The target was an AsnC/Lrp ligand binding domain-containing transcription regulator.

Target sequence: MVLQRRRRTLIKVYVLVVAEPGSDKKVAQALREMPEVTNVHEVMGPYDVVVEFQVETMQEVPPILTERIRTVDGIESTTSLVTLPD

Starting nanobody: QLQLVESGGGLVQPGGSLRLSCEASGFTYRRSVTAWYRQAPGKQRELVAFIIYGGNAFYADSVKGRFTISRDNAKNTVYLQMNSLRPEDTAIYYCAKHVLISKYFEKVYWGKGTPVTVSS

The two are predicted to dock like this:
Amino acid sequence: MVLQRRRRTLIKVYVLVVAEPGSDKKVAQALREMPEVTNVHEVMGPYDVVVEFQVETMQEVPPILTERIRTVDGIESTTSLVTLPD
Amino acid sequence: QLQLVESGGGLVQPGGSLRLSCEASGFTYRRSVTAWYRQAPGKQRELVAFIIYGGNAFYADSVKGRFTISRDNAKNTVYLQMNSLRPEDTAIYYCAKHVLISKYFEKVYWGKGTPVTVSS
Repeated sequence: MVLQRRRRTLIKVYVLVVAEPGSDKKVAQALREMPEVTNVHEVMGPYDVVVEFQVETMQEVPPILTERIRTVDGIESTTSLVTLPD
Repeated sequence: QLQLVESGGGLVQPGGSLRLSCEASGFTYRRSVTAWYRQAPGKQRELVAFIIYGGNAFYADSVKGRFTISRDNAKNTVYLQMNSLRPEDTAIYYCAKHVLISKYFEKVYWGKGTPVTVSS
């Protein structure tokens, strides 16, 4: 019997971004240029941008948040929602 | 006190519909996100849908086109309309509220859950 352990499950993360006044376009553009980011949505309401990215492991999430997303000039705050694989 | 109360779960046949409600009380945060999660037996809790105050809604791929999240701000209530239900939608459904505590730190408040069973 051969045990197969190659199932890959991607973790999708949504990051909801509040931009500083006047910075939402600049922030959205910078986020769209990141290779880890799969979608960027400009939204109306108390948040300005919703970012989607996917990773293979939960260990990848904090570095992307702290070293990539949160370093973008013009971000006031972020909230993260993580989907878990089946 | 901060409280989330889910309702509307039950037993339904495949192809049927249910509407879940999540009533929030005691929350004063302007920047928060209300989400529905579900957890099937033996599985991890997964995000189903969320709504931003302003009406934007986001969905897991597995429910897109079948589920609709909506909000009644006057009642502090978020709804999940579940149509075309399938046996794999069987789970305990949890309302959650993601709240910013500080610039980059959040807290998630959970309801008690409402069970949904899709079975013939």

All structures and binding changes described here were computer predictions rather than measurements.

The first trial put alanine in place of the nanobody's Val33, glutamine in place of Leu100 and threonine in place of Val108, and the predicted interaction strengthened. In CDR1, the smaller Ala33 only grazed the target's Leu16 and Tyr47, where valine had nestled. In CDR3, Gln100 replaced a glancing contact with a hydrogen bond to target Thr79, while position 108 made no lasting contact either way. No single edit could be credited, and all three passed into the parent, the best design so far and the basis for the next trial.

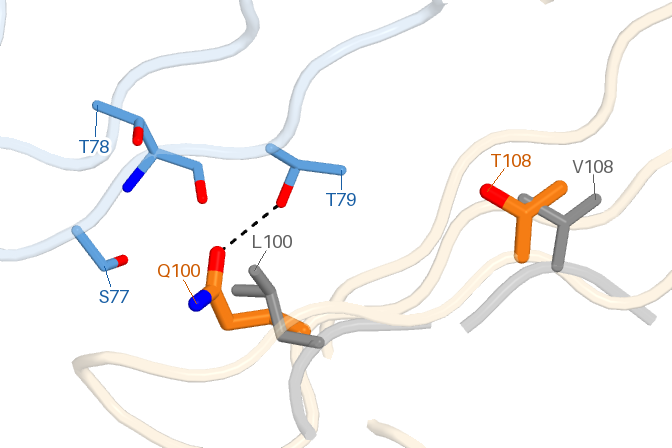
Glutamine in place of Leu100 and threonine in place of Val108, with old side chains gray, new ones orange, and target Ser77, Thr78 and Thr79 blue. Only one of the repeated predictions is pictured each time, with dashes for its possible hydrogen bonds; the description keeps to bonds found in a majority of the models.

Given glycine in place of Arg31 in CDR1, predicted binding dropped. The arginine had lain against the target's Val18 and Tyr47, hydrogen-bonded to the backbone of Pro46 and formed a salt bridge with Glu76. Glycine kept only a backbone hydrogen bond to Tyr47, so the missing side chain probably explained the loss. The parent kept Arg31.

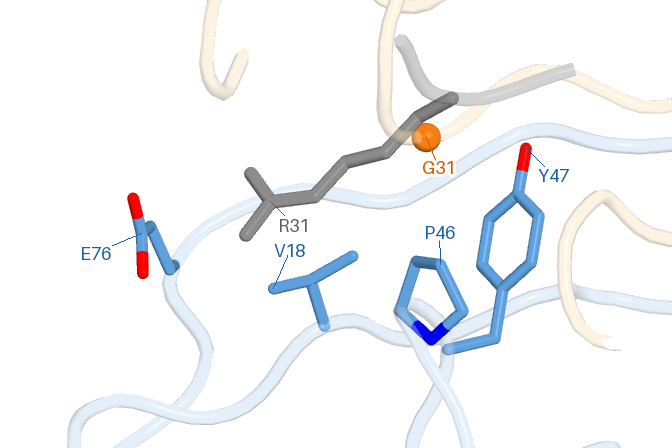
Glycine in place of Arg31, beside target Val18, Pro46, Tyr47 and Glu76.

With arginine in place of Glu106 in CDR3, the target was expected to be held far more weakly. The glutamate had paired with target Arg70, rested on Thr79 and Ser80, and hydrogen-bonded to the Ser80 backbone. The variant could not be placed reliably on the target, plausibly because the edit set one positive charge against another.

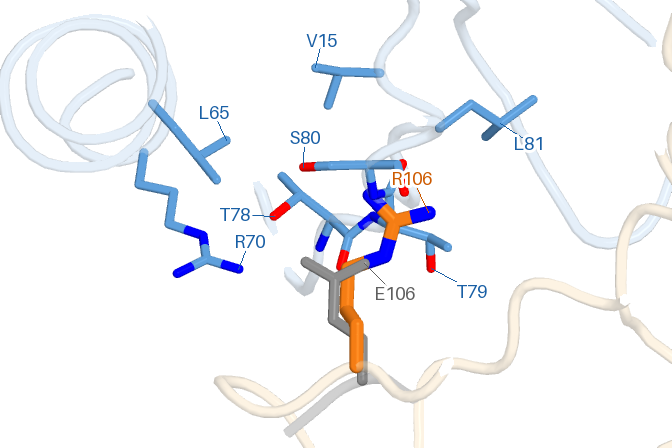
Arginine in place of Glu106, laid onto the parent's pose near target Arg70, Thr79 and Ser80.

Once tyrosine was introduced in place of the same Glu106, the modelled interaction weakened. The ring still leaned on the target's Thr79 and Ser80, but the salt bridge and hydrogen bond were gone. Covering this patch was apparently no substitute for matching its polar groups, and the glutamate stayed.

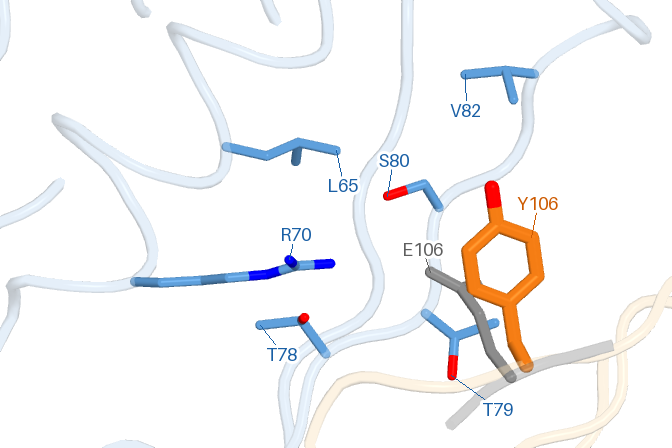
Tyrosine in place of Glu106, with target Arg70, Thr79 and Ser80.

Predicted binding fell sharply given tyrosine in place of Arg31, tyrosine in place of Phe50 and valine in place of Glu106. In the parent, Phe50 of CDR2 had sat among the target's Tyr14, Leu16 and Leu81, while the other two residues each supplied a salt bridge. No trustworthy complex emerged, and the damage could not be divided among the edits.

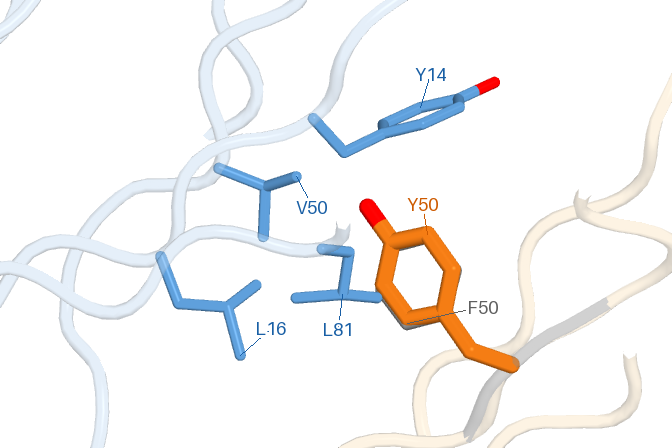
Tyrosine in place of Phe50, overlaid on the parent's pose among target Tyr14, Leu16, Val50 and Leu81.

With leucine in place of Ser32, asparagine in place of Phe58 and leucine in place of Glu106, the computed hold on the target was much weaker. Ser32 in CDR1 had made a backbone hydrogen bond to target Tyr47, and Phe58 in CDR2 had covered target Tyr14, His41 and Val50. Losing an aromatic contact and a charge pair together may have been too much, though the variant's position was too uncertain to tell.

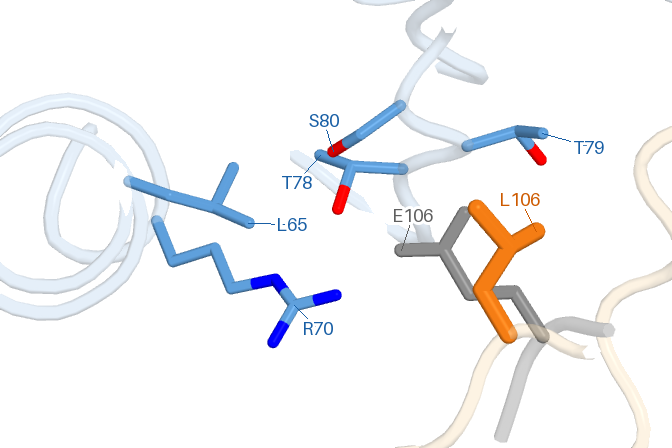
Leucine in place of Glu106, set on the parent's pose near target Arg70, Thr79 and Ser80.

Once valine stood in place of Ile52 in CDR2, the predicted interaction weakened. Isoleucine had spanned the target's Leu16, Val43 and Tyr47. Valine, one carbon shorter, no longer reached Val43, which suggested that this hydrophobic patch needed the extra length.

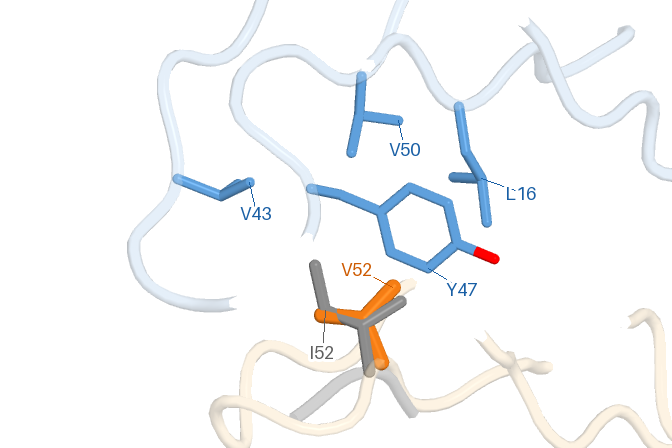
Valine in place of Ile52, with target Leu16, Val43 and Tyr47.

Modelled binding dropped steeply given serine in place of Arg31, threonine in place of Ile52 and leucine in place of Lys103. Arg31 and the CDR3 residue Lys103 had both met target Glu76, so the trial removed two positive charges near that acid while bringing a hydroxyl to the greasy patch under Ile52. Any of these could have mattered, and there was no dependable structure to inspect.

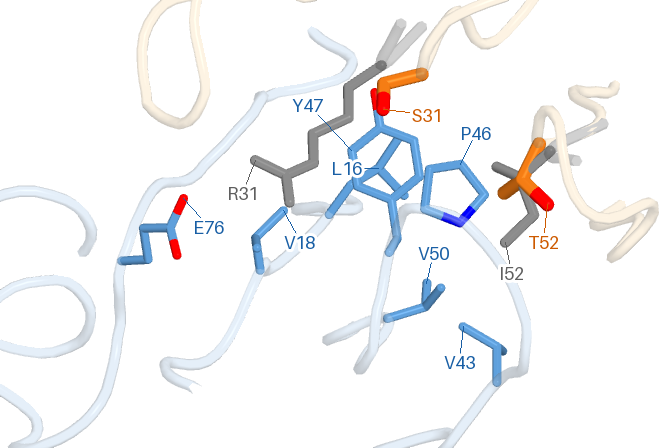
Serine in place of Arg31 and threonine in place of Ile52, laid onto the parent's pose by target Leu16, Val43, Tyr47 and Glu76.

With serine in place of Tyr53 in CDR2, the target was predicted to be held more tightly. Tyrosine had rested on target Pro46, whereas serine merely brushed Pro46 and Tyr47, and the binder's Phe50 also lost touch with target Leu16. These contacts did not explain the gain. Ser53 joined the parent.

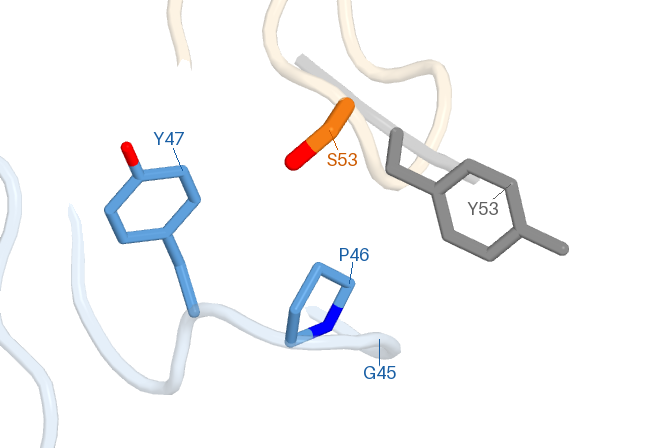
Serine in place of Tyr53, next to target Gly45, Pro46 and Tyr47.

Once methionines were introduced in place of Arg31 and Ile52, along with serine in place of Val99, the computed interaction weakened greatly. Val99 in CDR3 had only skimmed target Thr79, making the other two edits likelier suspects: methionine lacks both arginine's charge and isoleucine's branched shape. With three edits and no convincing bound arrangement, that remained a guess.

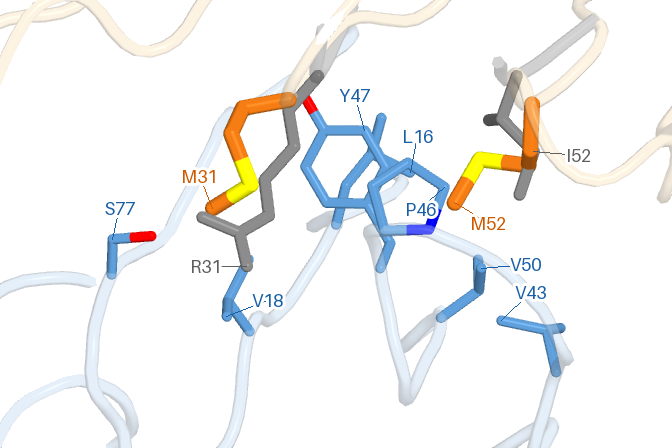
Methionines in place of Arg31 and Ile52, with target Leu16, Val18, Val43, Pro46 and Tyr47.

Given aspartate in place of Asn56 in CDR2, predicted binding declined. Aspartate kept the contact with target Val43 and even added a hydrogen bond to the backbone of Met44, and further contacts appeared elsewhere. None of that accounted for the decline, although partly shielding a new charge from water may have carried a cost.

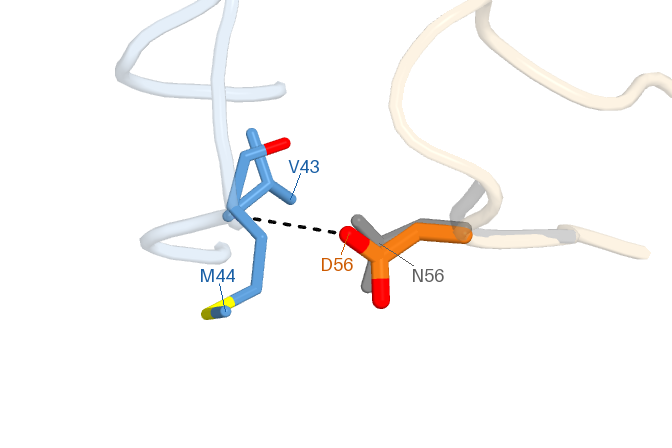
Aspartate in place of Asn56, beside target Val43 and Met44.

With tyrosine in place of Ile52, the expected grip on the target was far looser. The ring met the target's Pro46 and Tyr47 but gave up Leu16 and Val43, and the binder's Arg31 and Asn56 lost contacts too. Where valine had seemed too short, tyrosine seemed too bulky to settle into the same spot.

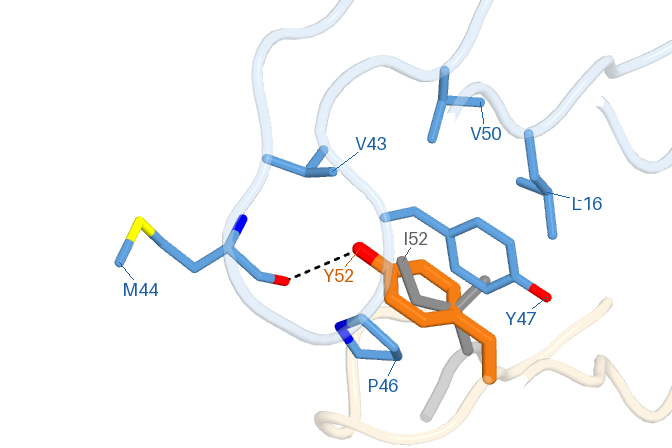
Tyrosine in place of Ile52, among target Leu16, Val43, Pro46 and Tyr47.

Once tryptophan went in place of Phe50 and phenylalanines in place of Asn56 and His98, the modelled interaction weakened severely. Trp50 added target Leu16 and Val50 to its contacts, Phe56 added target His41, and Phe98 in CDR3 stayed on target Leu81. The binder's Arg31, however, lost its backbone hydrogen bond to target Tyr47. The bigger rings touched more of the target but may together have disturbed the fit.

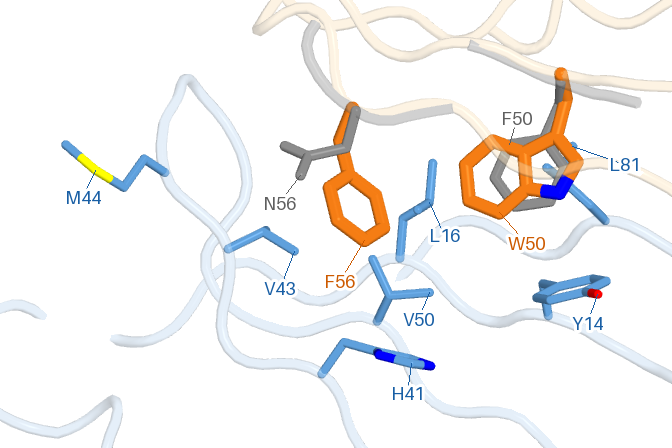
Tryptophan in place of Phe50 and phenylalanine in place of Asn56, with target Tyr14, Leu16, His41, Val43 and Leu81.

Predicted binding went down given leucine in place of Phe58. Leucine reached the same target residues, Tyr14, His41 and Val50, so no partner was lost. A flat aromatic face probably suited the tyrosine and histidine rings better than a branched aliphatic chain did.

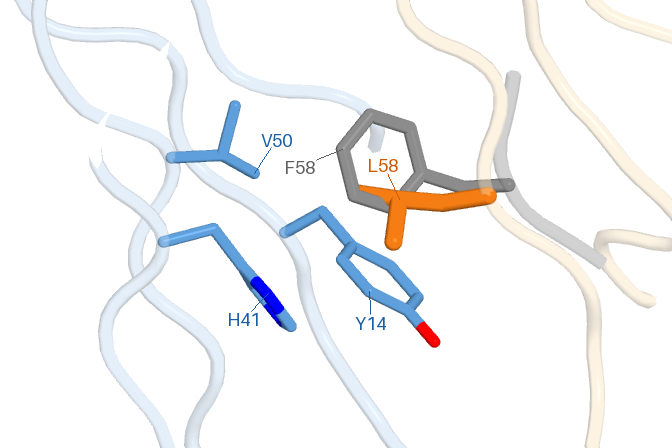
Leucine in place of Phe58, against target Tyr14, His41 and Val50.

With asparagine in place of Arg31, the target was predicted to be held much more weakly. Asparagine still touched the target's Pro46 and Tyr47, but the hydrogen bonds to both vanished, along with the Val18 contact and the Glu76 salt bridge. A short, neutral amide apparently could not stand in for arginine's reach and charge.

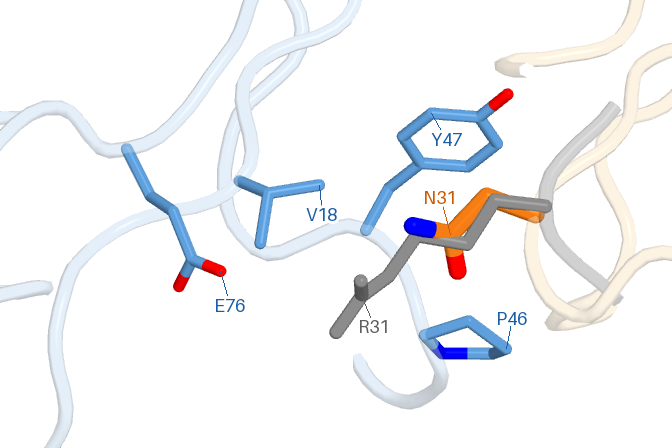
Asparagine in place of Arg31, near target Val18, Pro46, Tyr47 and Glu76.

Once tyrosine was introduced in place of Phe50, this time alone, the computed interaction weakened drastically. Phenylalanine had been tucked against the target's Tyr14 and Leu81, and one added hydroxyl left the nanobody without a credible placement. That largely nonpolar site probably offered the hydroxyl too little room or no hydrogen-bonding partner.

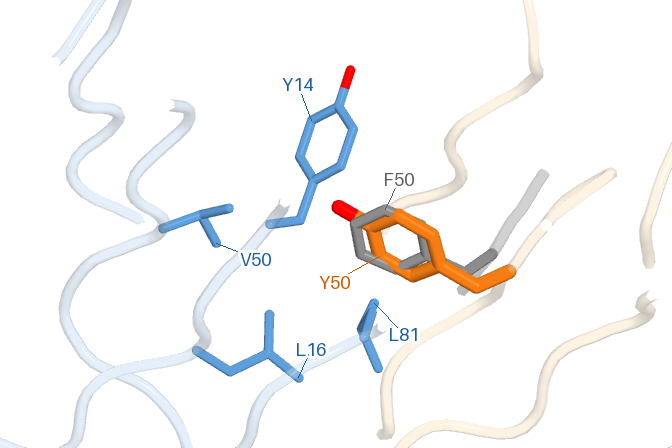
Tyrosine in place of Phe50, with target Tyr14, Leu16, Val50 and Leu81.

Given tyrosine in place of Arg31, leucine in place of Gln100 and valine in place of Thr108, modelled binding dropped. Tyr31 preserved arginine's contacts with target Val18, Pro46 and Tyr47, but not the salt bridge or the hydrogen bond to Pro46. Leu100 traded the hydrogen bond to target Thr79 for contact with Ser77, and position 108 still had no steady partner. The parent stayed unchanged.

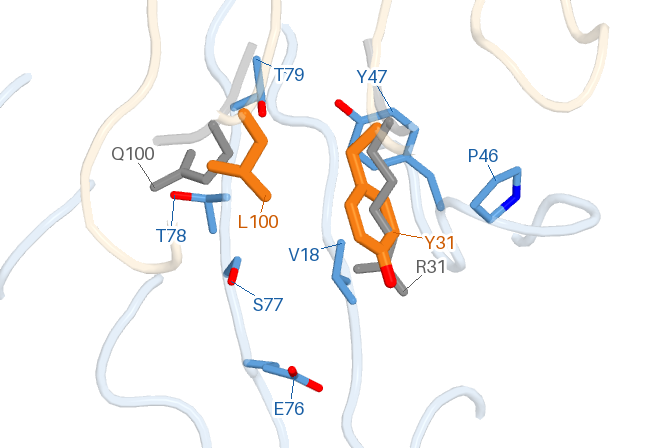
Tyrosine in place of Arg31 and leucine in place of Gln100, with target Val18, Pro46, Glu76, Ser77 and Thr79.

With leucine in place of Gln100 as the only edit, the target was expected to be held far more tightly. Leucine, the starting residue here, again lay against target Ser77 at the expense of the Thr79 hydrogen bond. The binder's Lys103 gained a backbone hydrogen bond to Ser77, while its Ser32 and Ile52 lost contacts with target Tyr47. A better-seated CDR3 may have outweighed those losses. The result suggested that the previous trial had suffered from its other edits, and that the first had improved despite its glutamine. Leu100 was kept.

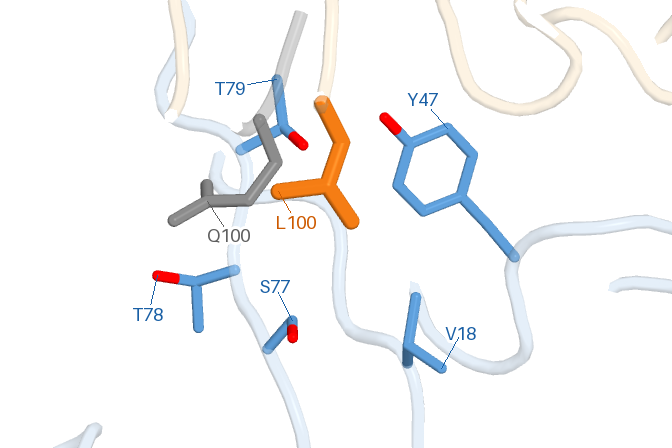
Leucine in place of Gln100, beside target Ser77, Thr78 and Thr79.

That variant was the best overall, with a confidently modelled interface and far better predicted binding than the start. It differed from the start by alanine in place of Val33, serine in place of Tyr53 and threonine in place of Val108.

Final nanobody: QLQLVESGGGLVQPGGSLRLSCEASGFTYRRSATAWYRQAPGKQRELVAFIISGGNAFYADSVKGRFTISRDNAKNTVYLQMNSLRPEDTAIYYCAKHVLISKYFEKTYWGKGTPVTVSS

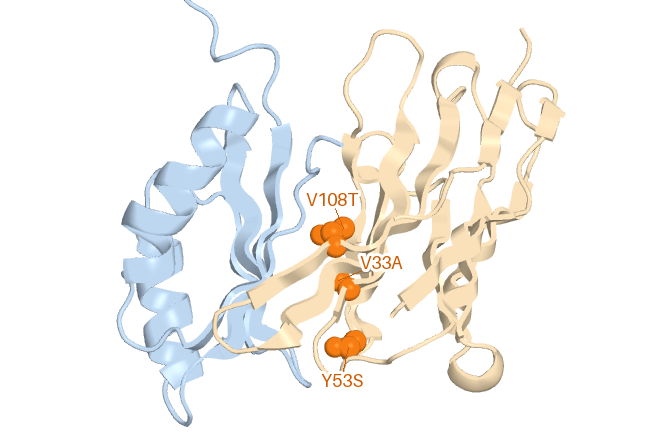
The whole final complex, with the target pale blue, the binder pale orange and the side chains that differ from the start as orange spheres.

The predictions favored a binder with closely sized hydrophobic residues in CDR2, facing the target's strands: phenylalanine at 50 against Tyr14 and Leu81, isoleucine at 52 against Leu16 and Val43, and phenylalanine at 58 against Tyr14, His41 and Val50. Two charged binder residues complemented them. Arg31 stretched across target Val18, Pro46 and Tyr47, with a salt bridge to Glu76 in earlier parents though not in the final model, and Glu106 paired with target Arg70 and the Ser80 backbone. Around these, the models preferred a small serine at binder position 53, a neutral asparagine at 56 and a nonpolar leucine at 100. They argued against replacing Arg31 with a short neutral residue, removing or reversing the charge at 106, adding a hydroxyl at 50, shrinking or enlarging Ile52, losing the ring at 58, or crowding in several larger rings at once.